Interviewer: The target is a TetR/AcrR family transcriptional regulator from Kribbella: MSVRVVPAQSLPGTTGAATPEQVLDTAAAVLAKDPAASLGQIALAARIGRTTLHKQFATRHDLLVGVASRALDISEAVVAAAPDDPDPLRRMVVDLLPFGAYLTLLTAQPEVFADDSITARTDALTAPIAAIVAGAGGVRPGVPDWWLVRSLHALMFTAWELVQGGWLAPRDAPDLVLSTFTGGVLTQ

The starting binder is a nanobody: QVQLQESGGGLVQAGGSLRLSCAASGSGVSTYPMGWYRQAPGKEREFVATIDSNGVANYADSVKGRFTISRDNAKNTVYLQMNSLKPEDTAVYYCAVLRFNIFNPAGDYAYWGQGTQVTVSS

Computed backbone of the complex, before any changes:
């Protein structure tokens, strides 16, 4: 199974009516650059009226939970598909990196973790991700579980930021993340 | 939902030993660190020891060399072997499962046991 979700950062303003998914992709991109962005700023970027946006998301919190839920839809699909690949760790990194705006939201918007569904869904990703890492070559003695998953997330977030800033070519980012991660935490 | 069942507390004379056990049940418990904390009367709950799923243990300075934490992942059980007990070790000992959010510390949380009393008489 392959993930065909379009990266949020590649969606400049569209003409015509935006789907709920297009609105969330736009919101992720706006919030990645300005975590304090208002519903009005997001509506403007999505090229829809404030009333139209408010009908879809009654509050800013509801919108943030919506973006977080879409981030998890993407992450769950990628993590579920990765074991089918000959190199699951690489597959996961390659497929998630284009969605760095969504990863930024989960890092920058802690209030979404007051939602029990968001917290439970992020918690459920820990074991499958740990299995993907362990399958890549085993974990170096003395590396705690929380370090593995948090450090991989941090490297991917950093690589995405550097790509957005023009420092790092998009095609080079997965190899930089993978070489840094595996050289530091895997026994191979 | 995680449930924790502690056992092994009691009354012991100074210099003696006790072994605490904590059985955990619930989805995914084996992937998270487990630990022991304690709370003496009138004091805040304090860290004693943790052990992660890979067996990496950490101890408070006050118990290093006297206490040993261990873990049986097949049983989802953590143990605390307490040797050379002192009156200042008297406390309610709490077992914890430390769930860590992969994205943000705001999503971290712990499950706690009900606690087991350890009393060390002089």
């Amino acid at each position: 199974m392959s993930v065909r979700v379009v990266p949020a950062q590649s969606l400049p303003g569209t003409t015509g009516a935006a789907t709920p998914e297009q609105v969330l992709d736009t919101a992720a991109a706006v919030l990645a650059k300005d975590p304090a962005a208002s519903l009005g700023q997001i509506a403007l970027a999505a090229r829809i009226g404030r009333t139209t946006l408010h009908k879809q998301f009654a509050t800013r919190h509801d919108l943030l939970v919506g973006v977080a839920s879409r981030a998890l839809d993407i992450s769950e699909a990628v993590v579920a598909a990765a074991p089918d690949d000959p190199d699951p760790l690489r597959r996961m990194v390659v497929d998630l990196l284009p969605f760095g705006a969504y990863l930024t939201l989960l890092t920058a918007q802690p209030e979404v973790f007051a939602d029990d569904s968001i917290t439970a869904r992020t918690d459920a990703l820990t074991a499958p991700i740990a299995a993907i890492v362990a399958g890549a070559g085993g974990v170096r003695p003395g590396v705690p579980d929380w370090w593995l998953v948090r450090s991989l997330h941090a490297l991917m977030f950093t690589a995405w930021e550097l790509v957005q800033g023009g420092w790092l070519a998009p095609r080079d980012a997965p190899d930089l993340v993978l070489s840094t991660f595996t050289g530091g935490v895997l026994t191979q | 939902q995680v449930q924790l069942q502690e056992s092994g507390g009691g009354l012991v004379q100074a210099g003696g030993s006790l072994r605490l056990s904590c059985a955990a049940s619930g989805s995914g418990v084996s992937t998270y660190p487990m630990g022991w904390y304690r709370q003496a009367p009138g004091k805040e709950r304090e860290f004693v020891a943790t052990i992660d799923s890979n067996g990496v243990a950490n101890y408070a300075d006050s118990v290093k060399g006297r206490f040993t934490i261990s873990r049986d992942n097949a049983k989802n059980t953590v143990y605390l072997q307490m040797n050379s007990l002192k009156p200042e070790d008297t406390a309610v000992y709490y077992c914890a499962v430390l769930r860590f959010n992969i994205f943000n510390p705001a999503g971290d949380y712990a499950y706690w046991g009900q606690g087991t009393q350890v009393t060390v008489s002089s």

Where do they meet?

Designer: On a mostly helical surface. Numbering each chain sequentially, the binder's CDR3 lays Phe100, Ile102 and Phe103 against a patch including target Leu106, Trp146 and Val149, while binder Arg99 and Asp108 form salt bridges with target Asp123 and Arg150. The structures are modelled, and every outcome is a prediction drawn from them rather than a measurement.

Interviewer: How does the first trial, N104Y in CDR3, fare?

Designer: It ranks worse than the start. Asn104 hydrogen-bonds to the backbone of target Leu106 and Thr107, which a bulky tyrosine may be unable to copy. The variant has no reliable pose to confirm that.

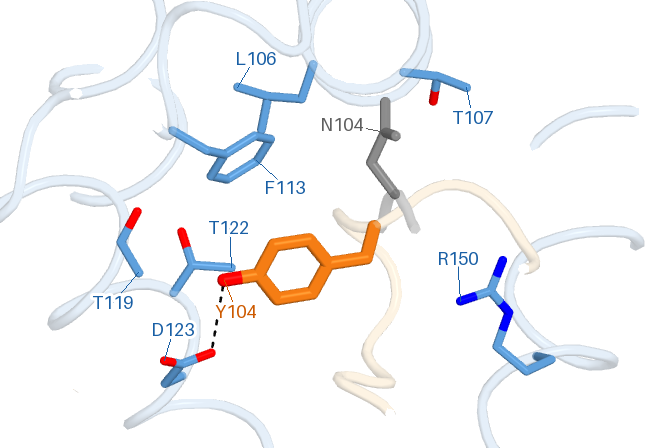
N104Y, with the old side chain gray, the new one orange, and target residues including Leu106, Thr107 and Phe113 blue. The close-ups each come from a single predicted structure, whose polar contacts are dashed; the text follows the consensus of the predictions, so the two can differ.

Interviewer: And F103V, next door?

Designer: Predicted binding is weaker. Phe103 rests against target Leu106, Thr122 and His153. Valine is probably too short to fill that space, though its placement is uncertain.

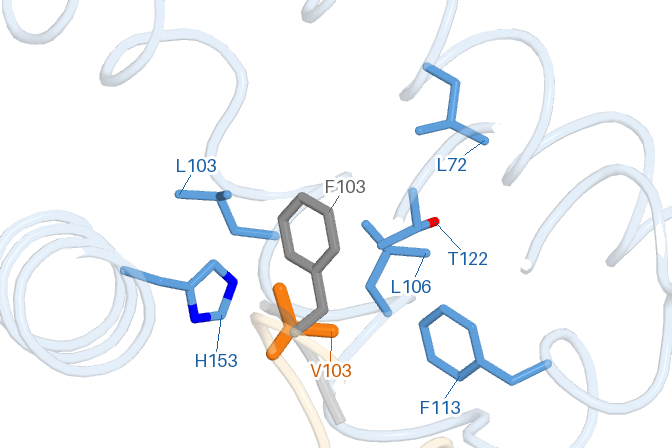
F103V amid target Leu72, Leu103, Leu106, Thr122 and His153.

Interviewer: What about F100Y+N101R+N104L+Y109T, all in CDR3?

Designer: That ranks worse, so the start remains the running best. The original residues touch target Trp146, Phe113 and Thr119, among others. With no dependable model of the new complex, no single replacement can be blamed.

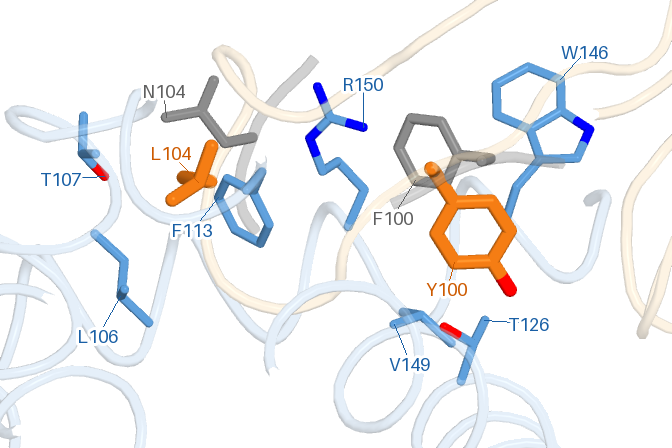
F100Y and N104L with target Leu106, Phe113, Trp146 and Val149.

Interviewer: What does G107L do in that loop?

Designer: It is predicted to boost binding and is carried forward. Gly107 only grazes target Phe113 and Thr119, whereas leucine settles against the Phe113 ring. That hydrophobic contact plausibly outweighs the loss of binder Asn104's hydrogen bonds. Binder Asp52 also comes close to target Asp145.

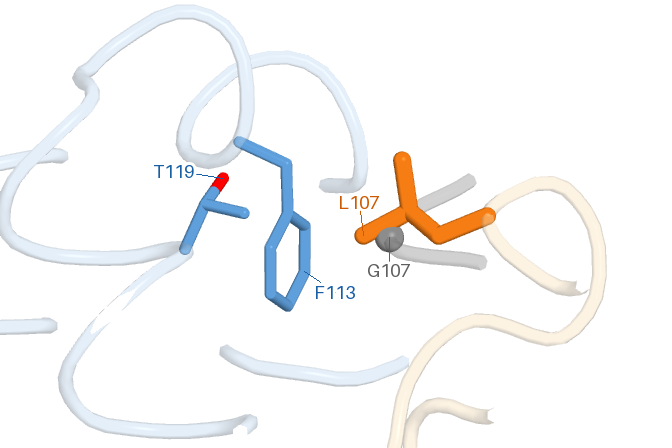
G107L beside target Phe113 and Thr119.

Interviewer: And T31W, in CDR1?

Designer: It ranks worse than the running best. Thr31 has no stable partner, and tryptophan reaches target Ala127 and Ala130. However, binder Asn101 loses hydrogen bonds to target Thr122, Asp123 and Arg150, which may cost more than the ring gains.

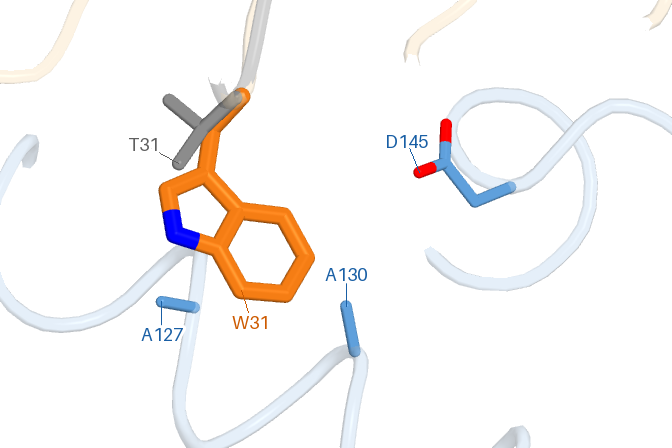
T31W near target Ala127, Ala130 and Asp145, with the old binder laid onto the new pose.

Interviewer: How about D52A, in CDR2?

Designer: This design is predicted to bind more tightly and becomes the running best. Asp52 holds a negative charge beside target Asp145, so removing it likely relieves repulsion. Alanine touches target Pro144, and binder Asn54 gains hydrogen bonds to target Val143 and Asp145.

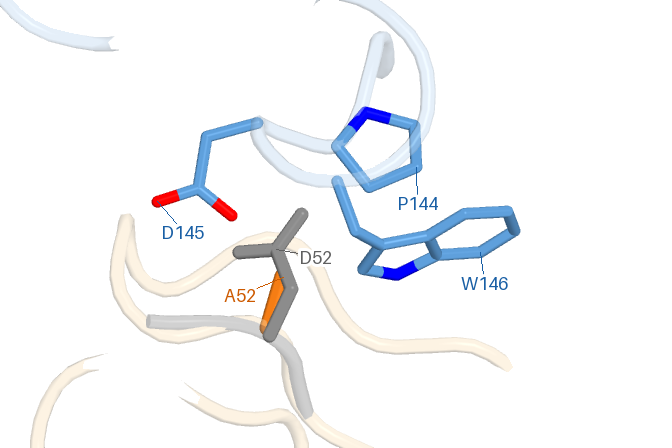
D52A near target Pro144, Asp145 and Trp146, with the old binder laid onto the new pose.

Interviewer: And V56A, in the same loop?

Designer: It ranks far worse. Val56 covers the target loop at Gly142, Val143 and Pro144, while alanine reaches only Gly142. Binder Asn54 also loses its bonds to target Asp145, suggesting that valine helps seat CDR2.

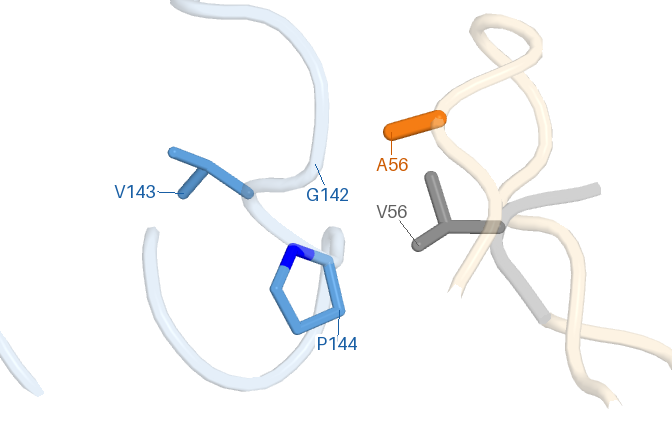
V56A beside target Gly142, Val143 and Pro144.

Interviewer: What happens with F100I, in CDR3?

Designer: It is predicted to diminish binding. The phenylalanine ring spans target Thr126, Trp146 and Arg150, but the smaller isoleucine keeps only Trp146. Reduced coverage may be the cost in this setting.

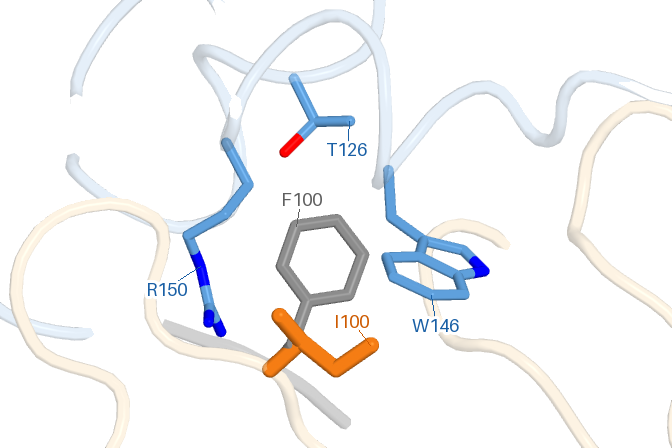
F100I with target Thr126, Trp146 and Arg150.

Interviewer: And A52F, back in CDR2?

Designer: That replacement ranks far worse. Phenylalanine keeps alanine's contact with target Pro144 and adds Trp146, but binder Asn54 loses hydrogen bonds to target Val143 and Asp145. The ring probably crowds its neighbour out of place.

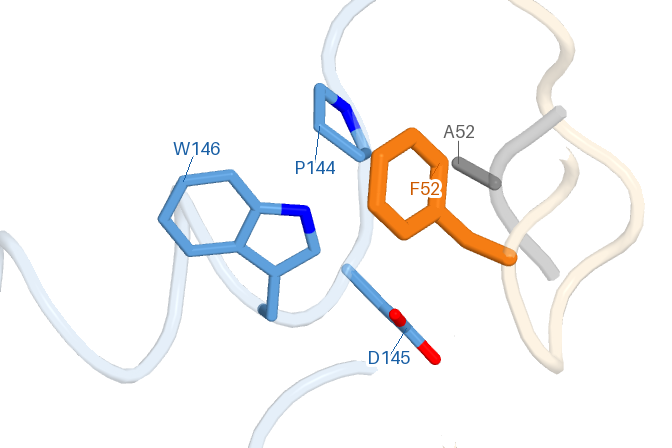
A52F beside target Pro144, Asp145 and Trp146.

Interviewer: What of T31I+A52D+F100I+N101P, across all three CDRs?

Designer: Predicted binding is far weaker, and no trustworthy pose emerges. Aspartate may restore the repulsion with target Asp145, and proline may distort the backbone through which binder Asn101 bonds to target Arg150, but the effects cannot be separated.

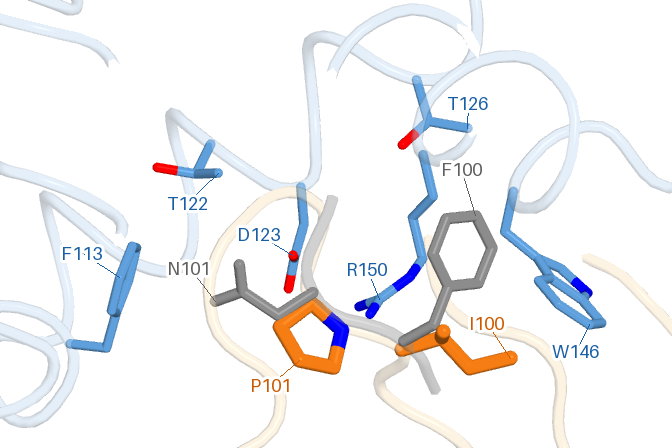
F100I and N101P with target Phe113, Asp123, Trp146 and Arg150.

Interviewer: And N101R alone?

Designer: It ranks far worse. Arginine keeps the backbone bond to target Arg150 and gains a salt bridge with target Asp123. Yet both this position and binder Phe103 lose touch with target Phe113, so the longer side chain may disturb CDR3's fit.

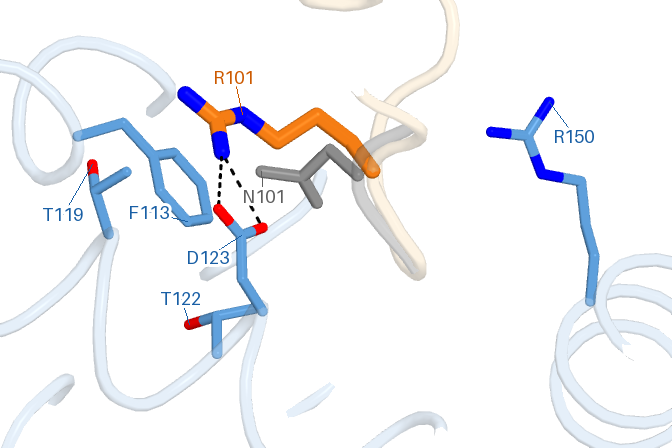
N101R among target Phe113, Thr122, Asp123 and Arg150.

Interviewer: How does P33E, in CDR1, turn out?

Designer: It is predicted to bind far more weakly. Pro33 lies against target Trp146, which glutamate hardly brushes, and binder Ala52 and Asn54 lose contacts too. A charged, flexible side chain seems a poor substitute for proline's nonpolar ring.

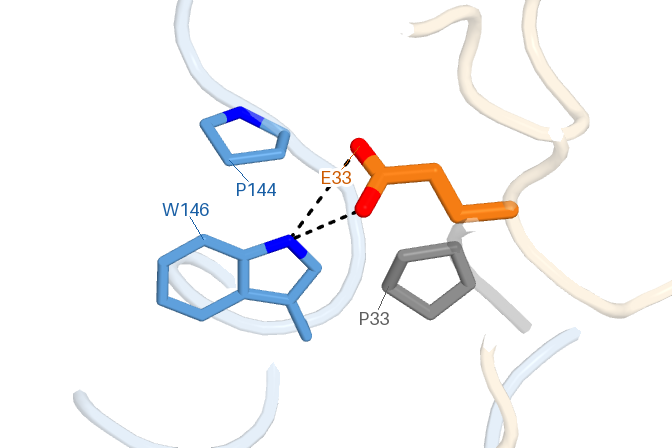
P33E near target Pro144 and Trp146.

Interviewer: And N54L, in CDR2?

Designer: It ranks far worse, leaving G107L+D52A as the running best. Asn54 hydrogen-bonds to the backbone of target Val143 and Asp145. Leucine's side chain cannot, and meets target Ala130 and Ala131 instead. Binder Ala52 and Val56 both leave target Pro144, as though CDR2 has lost an anchor.

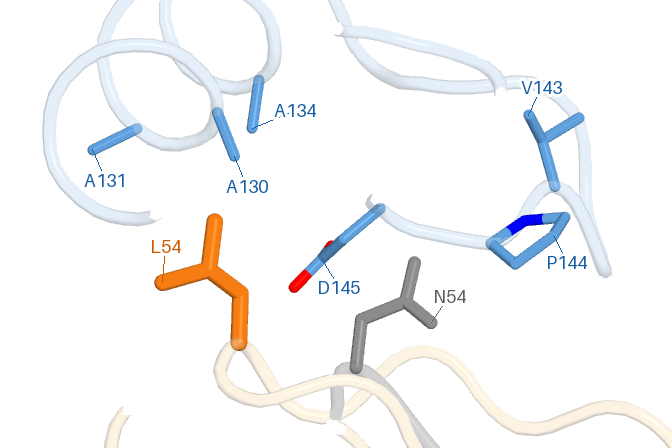
N54L with target Ala130, Ala131, Val143, Pro144 and Asp145.

Interviewer: What about T31W+R99K+F100I+A110I, in CDR1 and CDR3?

Designer: The combination ranks better and becomes the running best. Trp31 trades threonine's contact with target Ala127 for Thr126 and Ala130. Lys99 preserves the salt bridge to target Asp123, Ile100 keeps only target Trp146, and binder position 110 still has no lasting contact. Binder Phe103 newly reaches target Leu72 and Leu125, perhaps sitting deeper. T31W and F100I each rank worse alone, the former before D52A, so context seems to matter and no one replacement earns the credit.

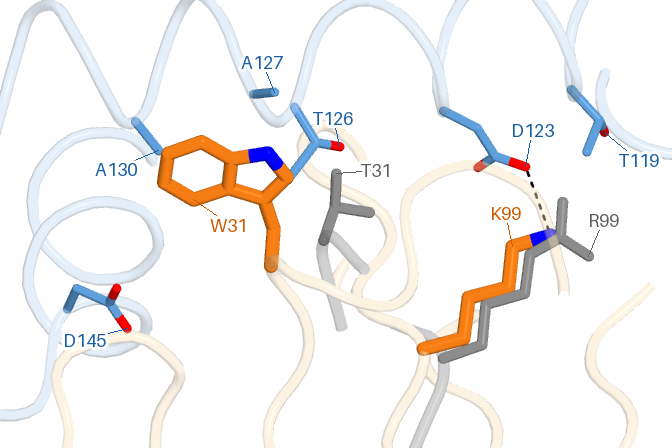
T31W and R99K with target Asp123, Thr126, Ala127 and Ala130.

Interviewer: And Y109K, in CDR3?

Designer: It is predicted to boost binding and is kept. Neither the tyrosine in the running best nor the lysine touches the target consistently, so the contacts do not explain the gain.

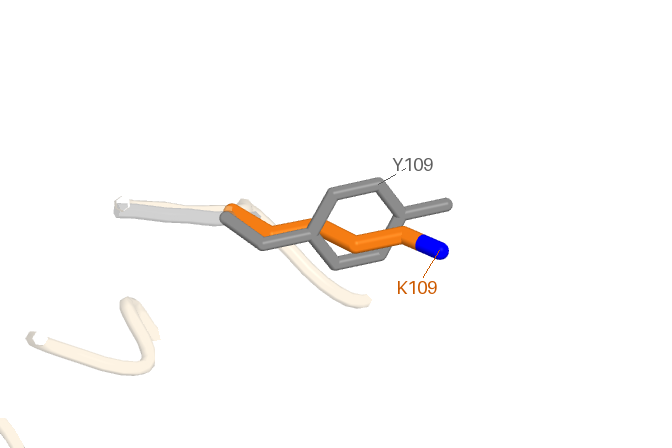
Y109K, with no target residue close enough to be drawn.

Interviewer: Which design is best overall?

Designer: The one carrying T31W+D52A+R99K+F100I+G107L+Y109K+A110I. It ranks far better than the start, and its interface is modelled with confidence: QVQLQESGGGLVQAGGSLRLSCAASGSGVSWYPMGWYRQAPGKEREFVATIASNGVANYADSVKGRFTISRDNAKNTVYLQMNSLKPEDTAVYYCAVLKINIFNPALDKIYWGQGTQVTVSS

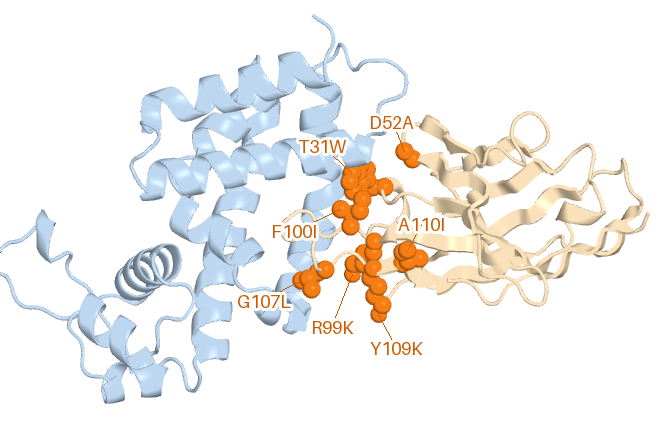
The final complex, with the target pale blue, the binder pale orange and side chains that differ from the start as orange spheres.

Interviewer: So what does this target want from a binder?

Designer: Along target Gly142 to Asp145, the predictions favor a closely fitted CDR2: a small, uncharged residue at 52, Asn54 for hydrogen bonds to the backbone, and Val56 for nonpolar cover. Nearby, they favor keeping binder Pro33 against target Trp146.

In CDR3, they favor aromatic Phe103 among the target's leucines, Leu107 against target Phe113, and compact, polar asparagines at 101 and 104. The best design also retains a positive charge at 99 and a negative one at 108, facing target Asp123 and Arg150, though no trial removes either charge. Binder Trp31 and Ile100 are supported only as part of a combination.

The predictions argue against acidic residues at binder positions 33 and 52, shrinking 56 or 103, leucine at 54, and extra bulk at 52, 101 or 104. A replacement that gains a contact can still rank worse when its neighbours lose theirs.